# Nanobody substitutions at the interface with a TNT domain-containing protein

The target was a TNT domain-containing protein from Eubacteriales, possibly a single domain of it.

Target sequence: MPAGTIIDRYGSQWGKYTSPAGVPYEQRALPYIENPNAYHKYEVLKPIDNVTISEIAPAFEQVGGGIQYELPNNIKKLKELDYIKEIK

Starting nanobody (VHH), numbered sequentially: QVQLVESGGGLVQAGGSLRLSCAASGFTVSSYSMWWYRQAPGKEREWVAAIDAGGGDTWYADSVKGRFTISRDNAKNTVYLQMNSLKPEDTAVYYCNVELRLRGGYIGEYWGQGTQVTVSA

The two are predicted to dock like this:
């Protein structure tokens, strides 16, 4: 995953599942109701290896079909290692 | 089938110790970050501690730092919370948590039934 990539997530910093920034909520097929307060956006500061890219299956009465990035570590650790930073 | 079972709670006097266990099935604990929340009556859920996948890095809330230790035994597929120097304000139900990708492509957040910790003065 190259530096400058913008990713986002609905979830705590202990998870590792993200999407390209701006993927519509219904394409993420999350098991909970959309909560704007759980929304976080990150910029990649240096290349991240071992990212798994996949298409999200339909689930939880949502259509799915969004792109998912599975990061190699949780968000907190990647921030501490200066791989990502939180942005607005 | 993903399942988390918390155990090890109980009644303990202030200054005492307890070790909580979180037995996992349906996934490998070393492949995911795992964390503990607690919830006292009438209060919001509070994050307590976290451990990363594989590497053994740990994080603690300021209220428990130096007193609590999160750890993992991969052979038993179990996460622990060692709680020392317990205080009455540590009284809560404790839950272990994981977020993982299920077979079929879903992301799920899971937690167990919780285990009650009660610390008496």

All structures and outcomes below were predicted computationally, and none was tested by experiment.

## CDR1 and CDR3 along the target's loops

The first mutant combined S33R in CDR1 with I107V in CDR3. The binder's S33 had hydrogen-bonded to target N74, and its I107 had rested against target Y17 and Q68. The pair was predicted to impair binding severely, so the starting design remained the reference. No reliable complex was obtained, leaving the cause uncertain, although arginine may have been too bulky for the serine's place.

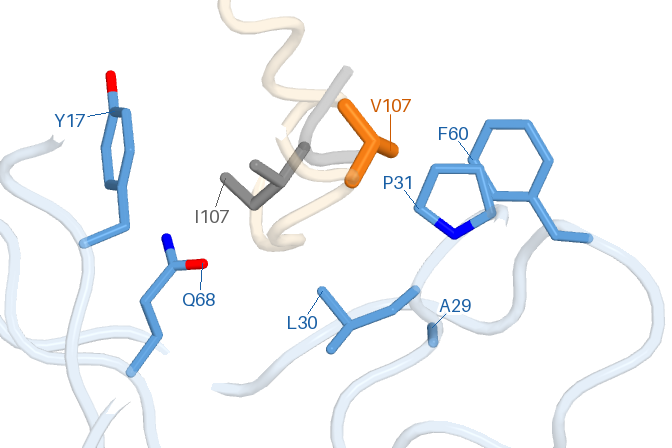
I107V near target Y17, L30 and Q68, with the old side chain in gray, the new one in orange and target residues in blue. Each close-up shows one of several predicted models, with close polar atoms joined by dashes; the discussion ignores those that don't recur across predictions.

Y32P in CDR1 was paired with Y106N in CDR3. The binder's Y32 had only grazed target K16 and Y17, while Y106 had lain against target A59 and F60. This mutant was superior by the score and became the reference. P32 made no lasting contact, but N106 stayed beside A59 and hydrogen-bonded to the backbone of target A57. The binder's G104 and G105 gained backbone hydrogen bonds to target A57 and Q68, respectively. Its R101 exchanged a bond to Q68 for a salt bridge with target E70, and I107 left Q68. The smaller asparagine may have let CDR3 settle closer, though neither substitution was tested alone.

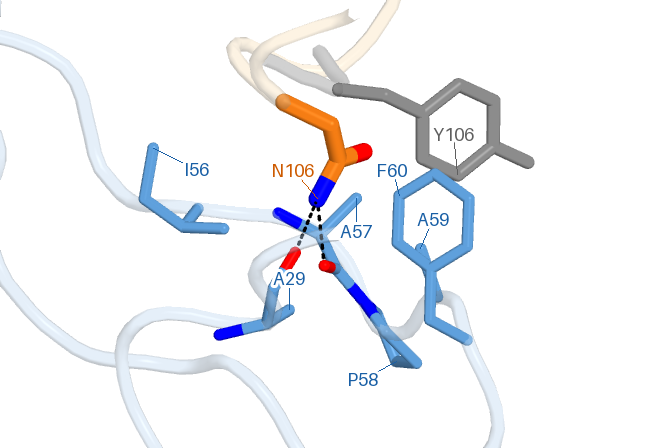
Y106N beside target A57, A59 and F60.

E99L and E109I replaced two CDR3 glutamates. E99 had formed a salt bridge with target R9 and touched target Y17, and E109 had contacted target Y32. Together the substitutions were predicted to be very harmful. The mutant could not be placed dependably on the target; leaving R9 without its acidic partner was one plausible cause.

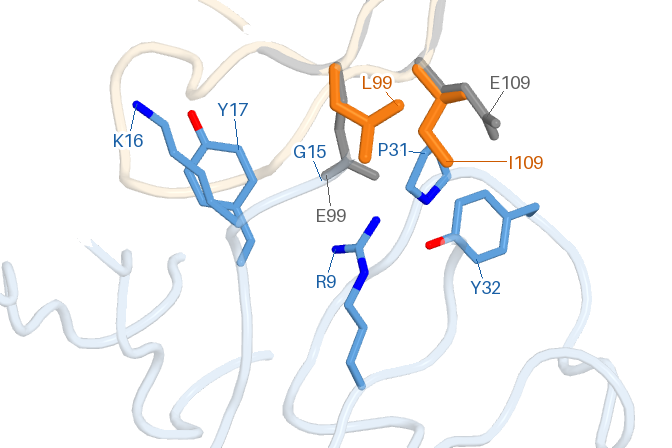
E99L and E109I, overlaid on the earlier design's pose, near target R9, Y17 and Y32.

G104R altered a CDR3 glycine that had been joined to target A57 by a hydrogen bond between backbones. It was predicted to improve binding and was carried forward. The arginine kept that bond and also leaned against A57. With no salt bridge evident, the gain probably came from added contact or a less flexible loop.

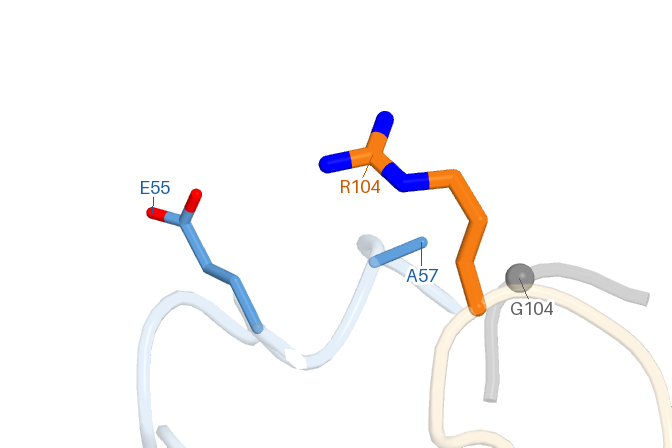
G104R near target E55 and A57.

The next mutant carried L100Y and N106M. In CDR3, L100 had brushed target Y17, and N106 had bonded to the backbone of target A57. It was far inferior to the reference by the score. Y100 found no stable partner, while M106 lay against target A59 and F60. The binder's R104 lost its hold on A57, and R101 its backbone bond to Y17. Methionine cannot reproduce the amide's hydrogen bonding, which may have loosened the loop, but L100Y could also have contributed.

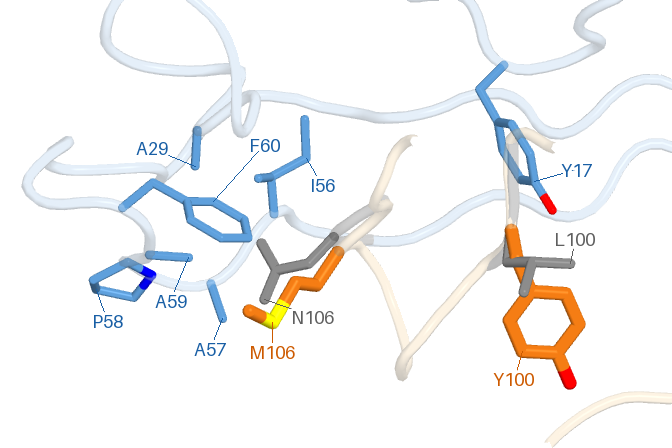
N106M and L100Y with target Y17, A57, A59 and F60.

S33Y and E99I changed the binder residues that had hydrogen-bonded to target N74 and paired with target R9, respectively. The predictions showed binding to be greatly impaired. No trustworthy pose emerged, so crowding by the tyrosine and loss of the charge pair both remained possible explanations.

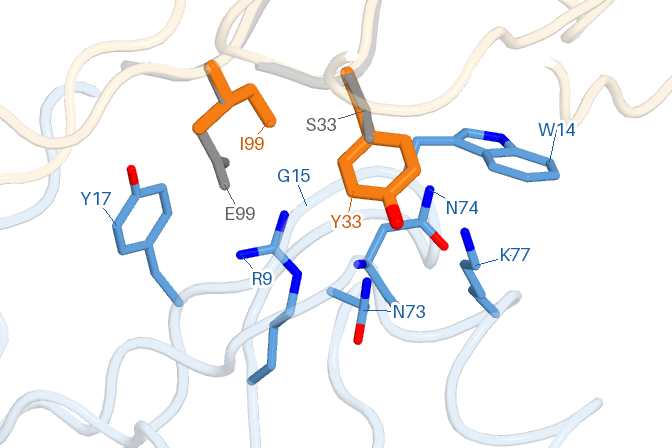
E99I and S33Y, overlaid on the earlier design's pose, near target R9, Y17 and N74.

S33V and E99D made smaller changes to the same serine, bonded to target N74, and the same glutamate, which met target R9 and Y17. By the score, this mutant was markedly inferior. V33 touched target W14 and N74 without a hydrogen bond. D99 kept the salt bridge and contacted target G15 and Y17. The binder's L102 reached target F60, but R101 lost its backbone bond to Y17. Keeping the charge was therefore not enough, perhaps because the shorter acid shifted CDR3 or because the serine hydroxyl was needed.

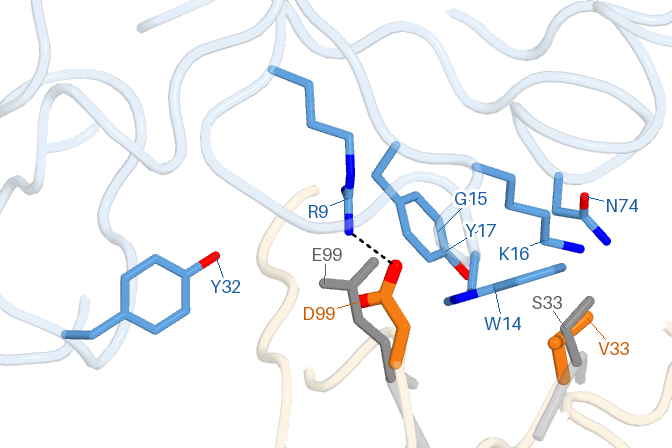
E99D and S33V among target R9, W14, Y17 and N74.

I107T replaced a CDR3 isoleucine that now sat against target Y17 and L30. The substitution was predicted to be harmful. Threonine retained Y17 and hydrogen-bonded to target Q68 but gave up L30, and the salt bridge between binder D52 and target K77 disappeared. The polar bond apparently did not compensate for the lost hydrophobic contact.

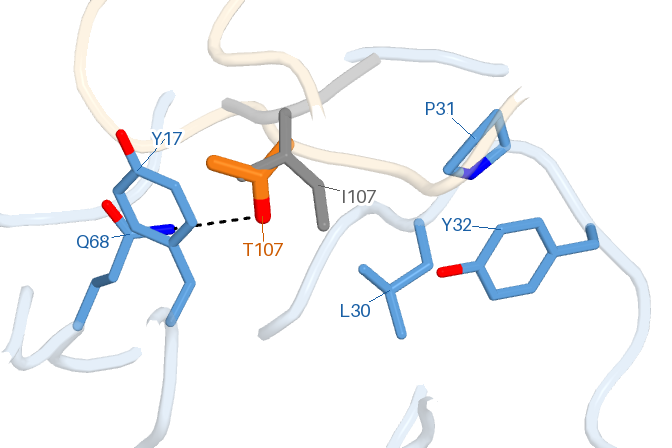
I107T near target Y17, L30 and Q68.

W35I in CDR1 accompanied R101P in CDR3. W35 had contacted target W14, while R101 had lain against target Y17, bonded to it through the backbone and formed a salt bridge with target E70. The combination was predicted to be helpful, and this mutant became the reference. I35 still touched W14, and P101 still touched Y17, although both polar interactions of the arginine were gone. The binder's L102 gained contact with target F60, and E109 with target Y32. Proline may have stiffened CDR3 in a suitable shape, but its effect could not be separated from that of W35I.

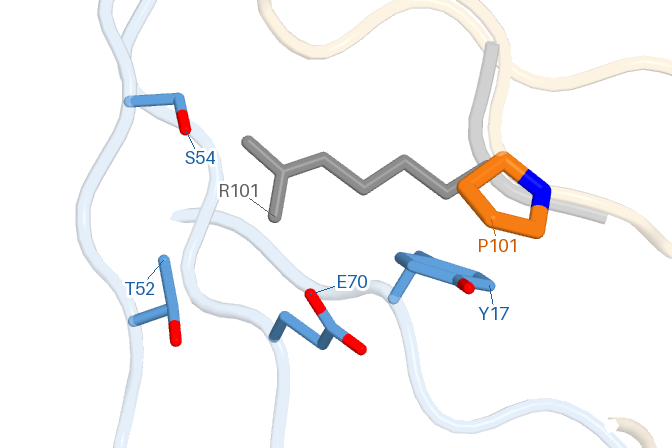
R101P near target Y17, S54 and E70.

I107F and E109Y introduced aromatic rings into CDR3, where I107 had touched target Y17 and L30 and E109 had touched target Y32. The result was inferior by the score. F107 kept both partners and reached target P31, while Y109 met P31 instead of Y32. The binder's R104 side chain moved from target A57 to E55, hydrogen-bonding to its backbone. The contacts did not clearly explain the decline, though the rings may have displaced the loop.

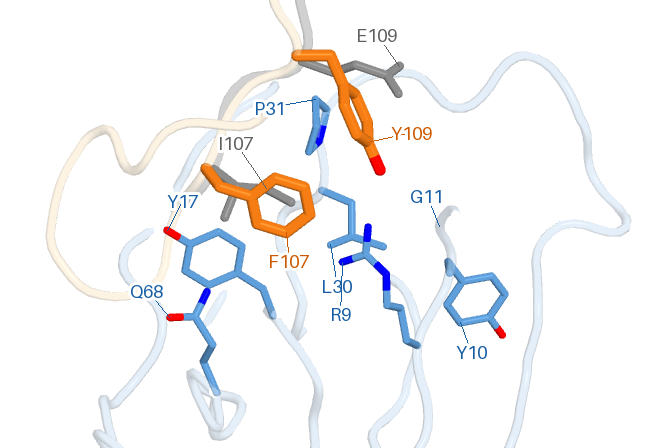
I107F and E109Y around target Y17, L30 and P31.

## CDR2 at the target helix and CDR3 at the A57 loop

W59N in CDR2 was combined with L100M in CDR3. W59 had spanned target W14 and the helix residues K76, K77 and E80, with a hydrogen bond to E80; L100 had made only slight contact with target Y17. Binding was predicted to be impaired. N59 reached only W14, and M100 had no persistent partner. The links from binder S33 to target N74 and from binder D52 to target K77 also broke. Asparagine was probably too small to cover this patch, although its effect was not isolated.

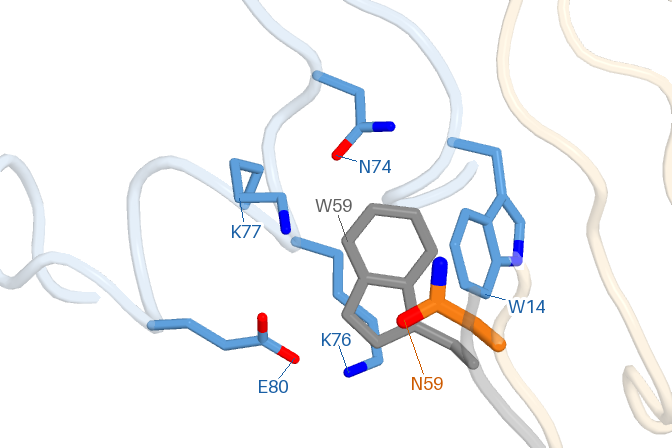
W59N with target W14, K76, K77 and E80.

D57T and N106S were made together. In CDR2, D57 had formed a salt bridge with target K77; in CDR3, N106 had bonded to the target A57 backbone and touched A59. The score placed this mutant as inferior to the reference. T57 offered K77 only a hydrogen bond, and S106 merely skimmed target I56, A57, A59 and Q68. Either the missing charge or the serine's shorter reach could have been responsible.

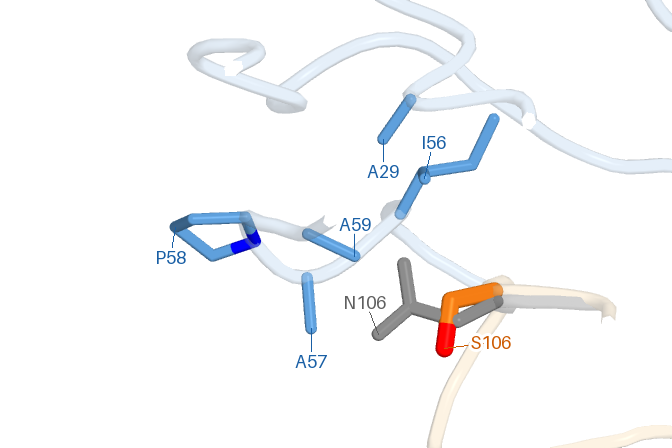
N106S near target I56, A57 and A59.

N106I and I107L changed adjacent CDR3 residues, the first previously engaged with target A57 and A59 and the second with target Y17 and L30. They were predicted to be strongly harmful. I106 lay against target A57, A59 and F60 without hydrogen bonding, and L107 kept only Y17. The binder's E99 also lost contact with Y17, and L102 with F60. Hydrophobicity alone seemed insufficient here, suggesting that the amide, the isoleucine's branching or both mattered.

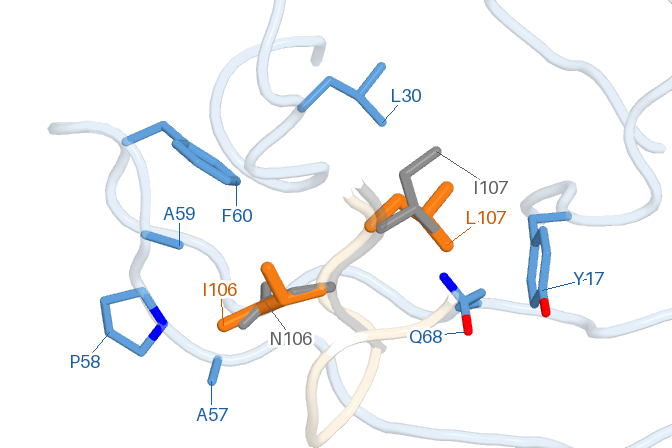
N106I and I107L among target Y17, L30, A57, A59 and F60.

## The CDR3 loop and the tryptophan of CDR2

E99L was next combined with L100Y. The binder's E99 had paired with target R9 and touched target Y17, which L100 had scarcely reached. The mutant proved much inferior by the score. L99 had only glancing contacts with target R9, S12, W14 and G15, and Y100 had none that persisted. Further away, binder D57 pressed against target K77, but the S33–N74, D52–K77 and W59–E80 binder–target pairings were weakened or lost. Removing the R9 salt bridge may have shifted the whole nanobody, though L100Y was not excluded as a cause.

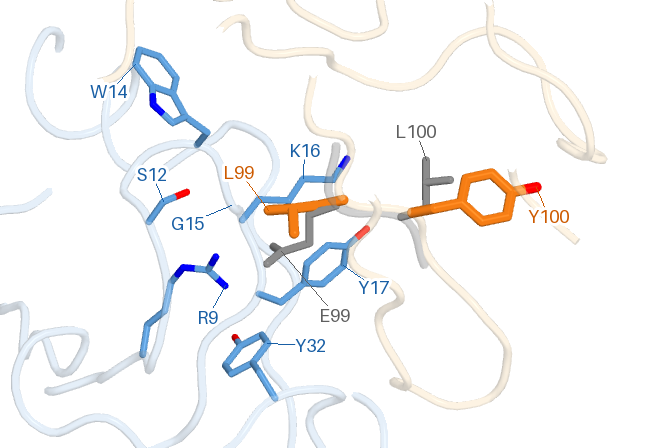
E99L and L100Y near target R9, W14, G15 and Y17.

G105S added a side chain to a CDR3 glycine whose backbone had bonded to target Q68. The change was predicted to be harmless but gave no clear advantage, and it was not kept. Serine preserved that bond, hydrogen-bonded to target S54 and touched target I56, while binder E99 lost contact with target Y17. The site evidently had room for a small side chain.

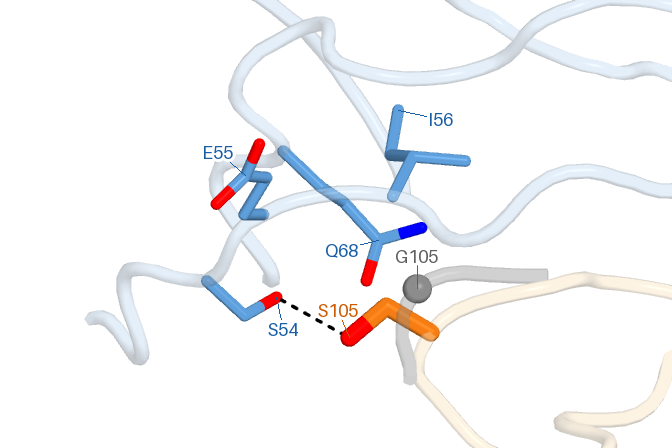
G105S beside target S54, I56 and Q68.

R104K and G105A altered the CDR3 residues whose backbones had bonded to target A57 and Q68, with R104 also leaning on A57. The score was essentially unchanged, and the reference was retained. K104 reproduced the arginine's contacts, while A105 kept its backbone bond and touched target I56 and Q68. These positions seemed to act largely through their main chain.

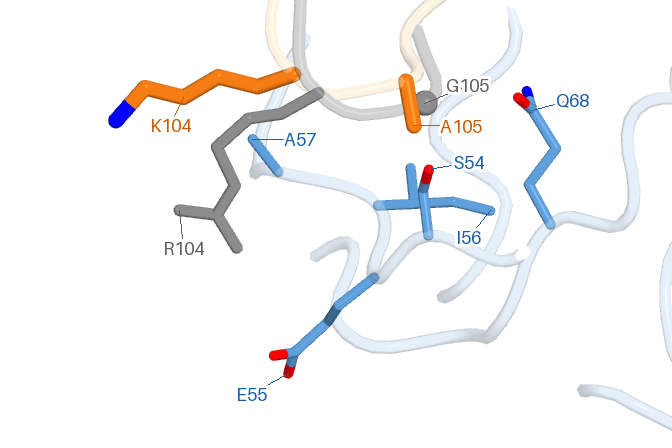
G105A and R104K along target I56, A57 and Q68.

W59R replaced the CDR2 tryptophan that had covered target W14, K76, K77 and E80. It was predicted to impair binding substantially. Arginine touched W14 and formed a salt bridge with E80, but brought its positive charge close to K77. The binder's D52 traded its K77 salt bridge for a hydrogen bond to target N74, and S33 lost its own bond to N74. Charge repulsion probably compounded the loss of the broad aromatic ring.

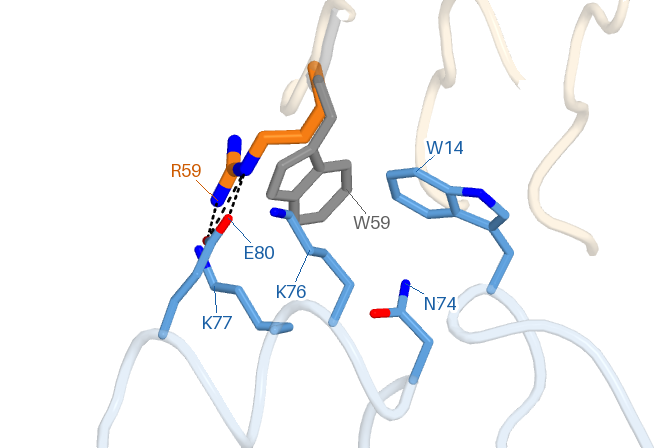
W59R facing target W14, K76, K77 and E80.

I107A shortened the CDR3 side chain that had nestled against target Y17 and L30. This single substitution was predicted to be highly harmful. Alanine touched only Y17, binder R104 came away from target A57, and binder G105 lost its bond to target Q68. The isoleucine thus appeared to support the neighboring backbone interactions.

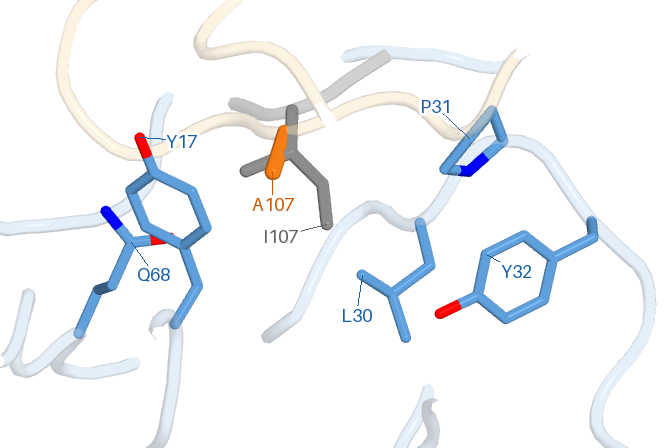
I107A near target Y17, L30 and Q68.

## The resulting interface

The best design carried Y32P, W35I, R101P, G104R and Y106N. It was far superior to the starting nanobody by the score, and its interface was predicted with confidence.

Final sequence: QVQLVESGGGLVQAGGSLRLSCAASGFTVSSPSMIWYRQAPGKEREWVAAIDAGGGDTWYADSVKGRFTISRDNAKNTVYLQMNSLKPEDTAVYYCNVELPLRRGNIGEYWGQGTQVTVSA

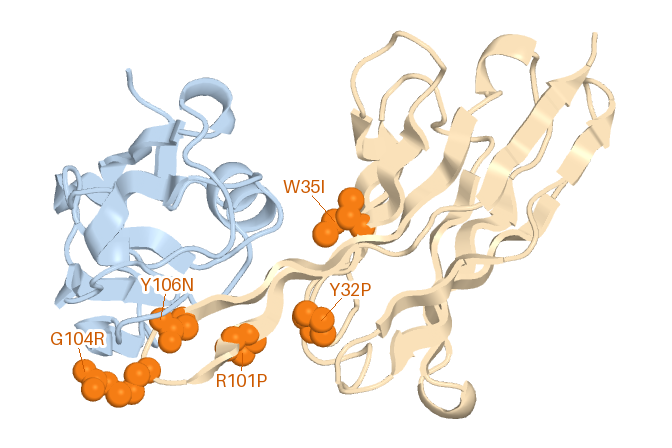
The final complex, with the target in pale blue, the binder in pale orange and side chains differing from the start as orange spheres.

Around target W14 and the helix, the predictions favored a broad aromatic side chain at binder position 59, acids at 52 and 57 facing target K77, and serine at 33 for target N74. The binder's I35, W47 and A50 completed the nonpolar surface against W14.

In CDR3, they favored glutamate at 99 opposite target R9, isoleucine at 107 against target Y17 and L30, and asparagine at 106 for the target A57 backbone. P101, L102 and E109 contacted target Y17, F60 and Y32, respectively. Positions 104 and 105 supplied backbone bonds to target A57 and Q68, accepting arginine or lysine at 104 and a small residue at 105.

The predictions argued against a positive charge at binder position 59, beside target K77, and against a smaller side chain at 107. Nonpolar replacements for S33, E99 or N106 were also disfavored, although that evidence came only from paired substitutions.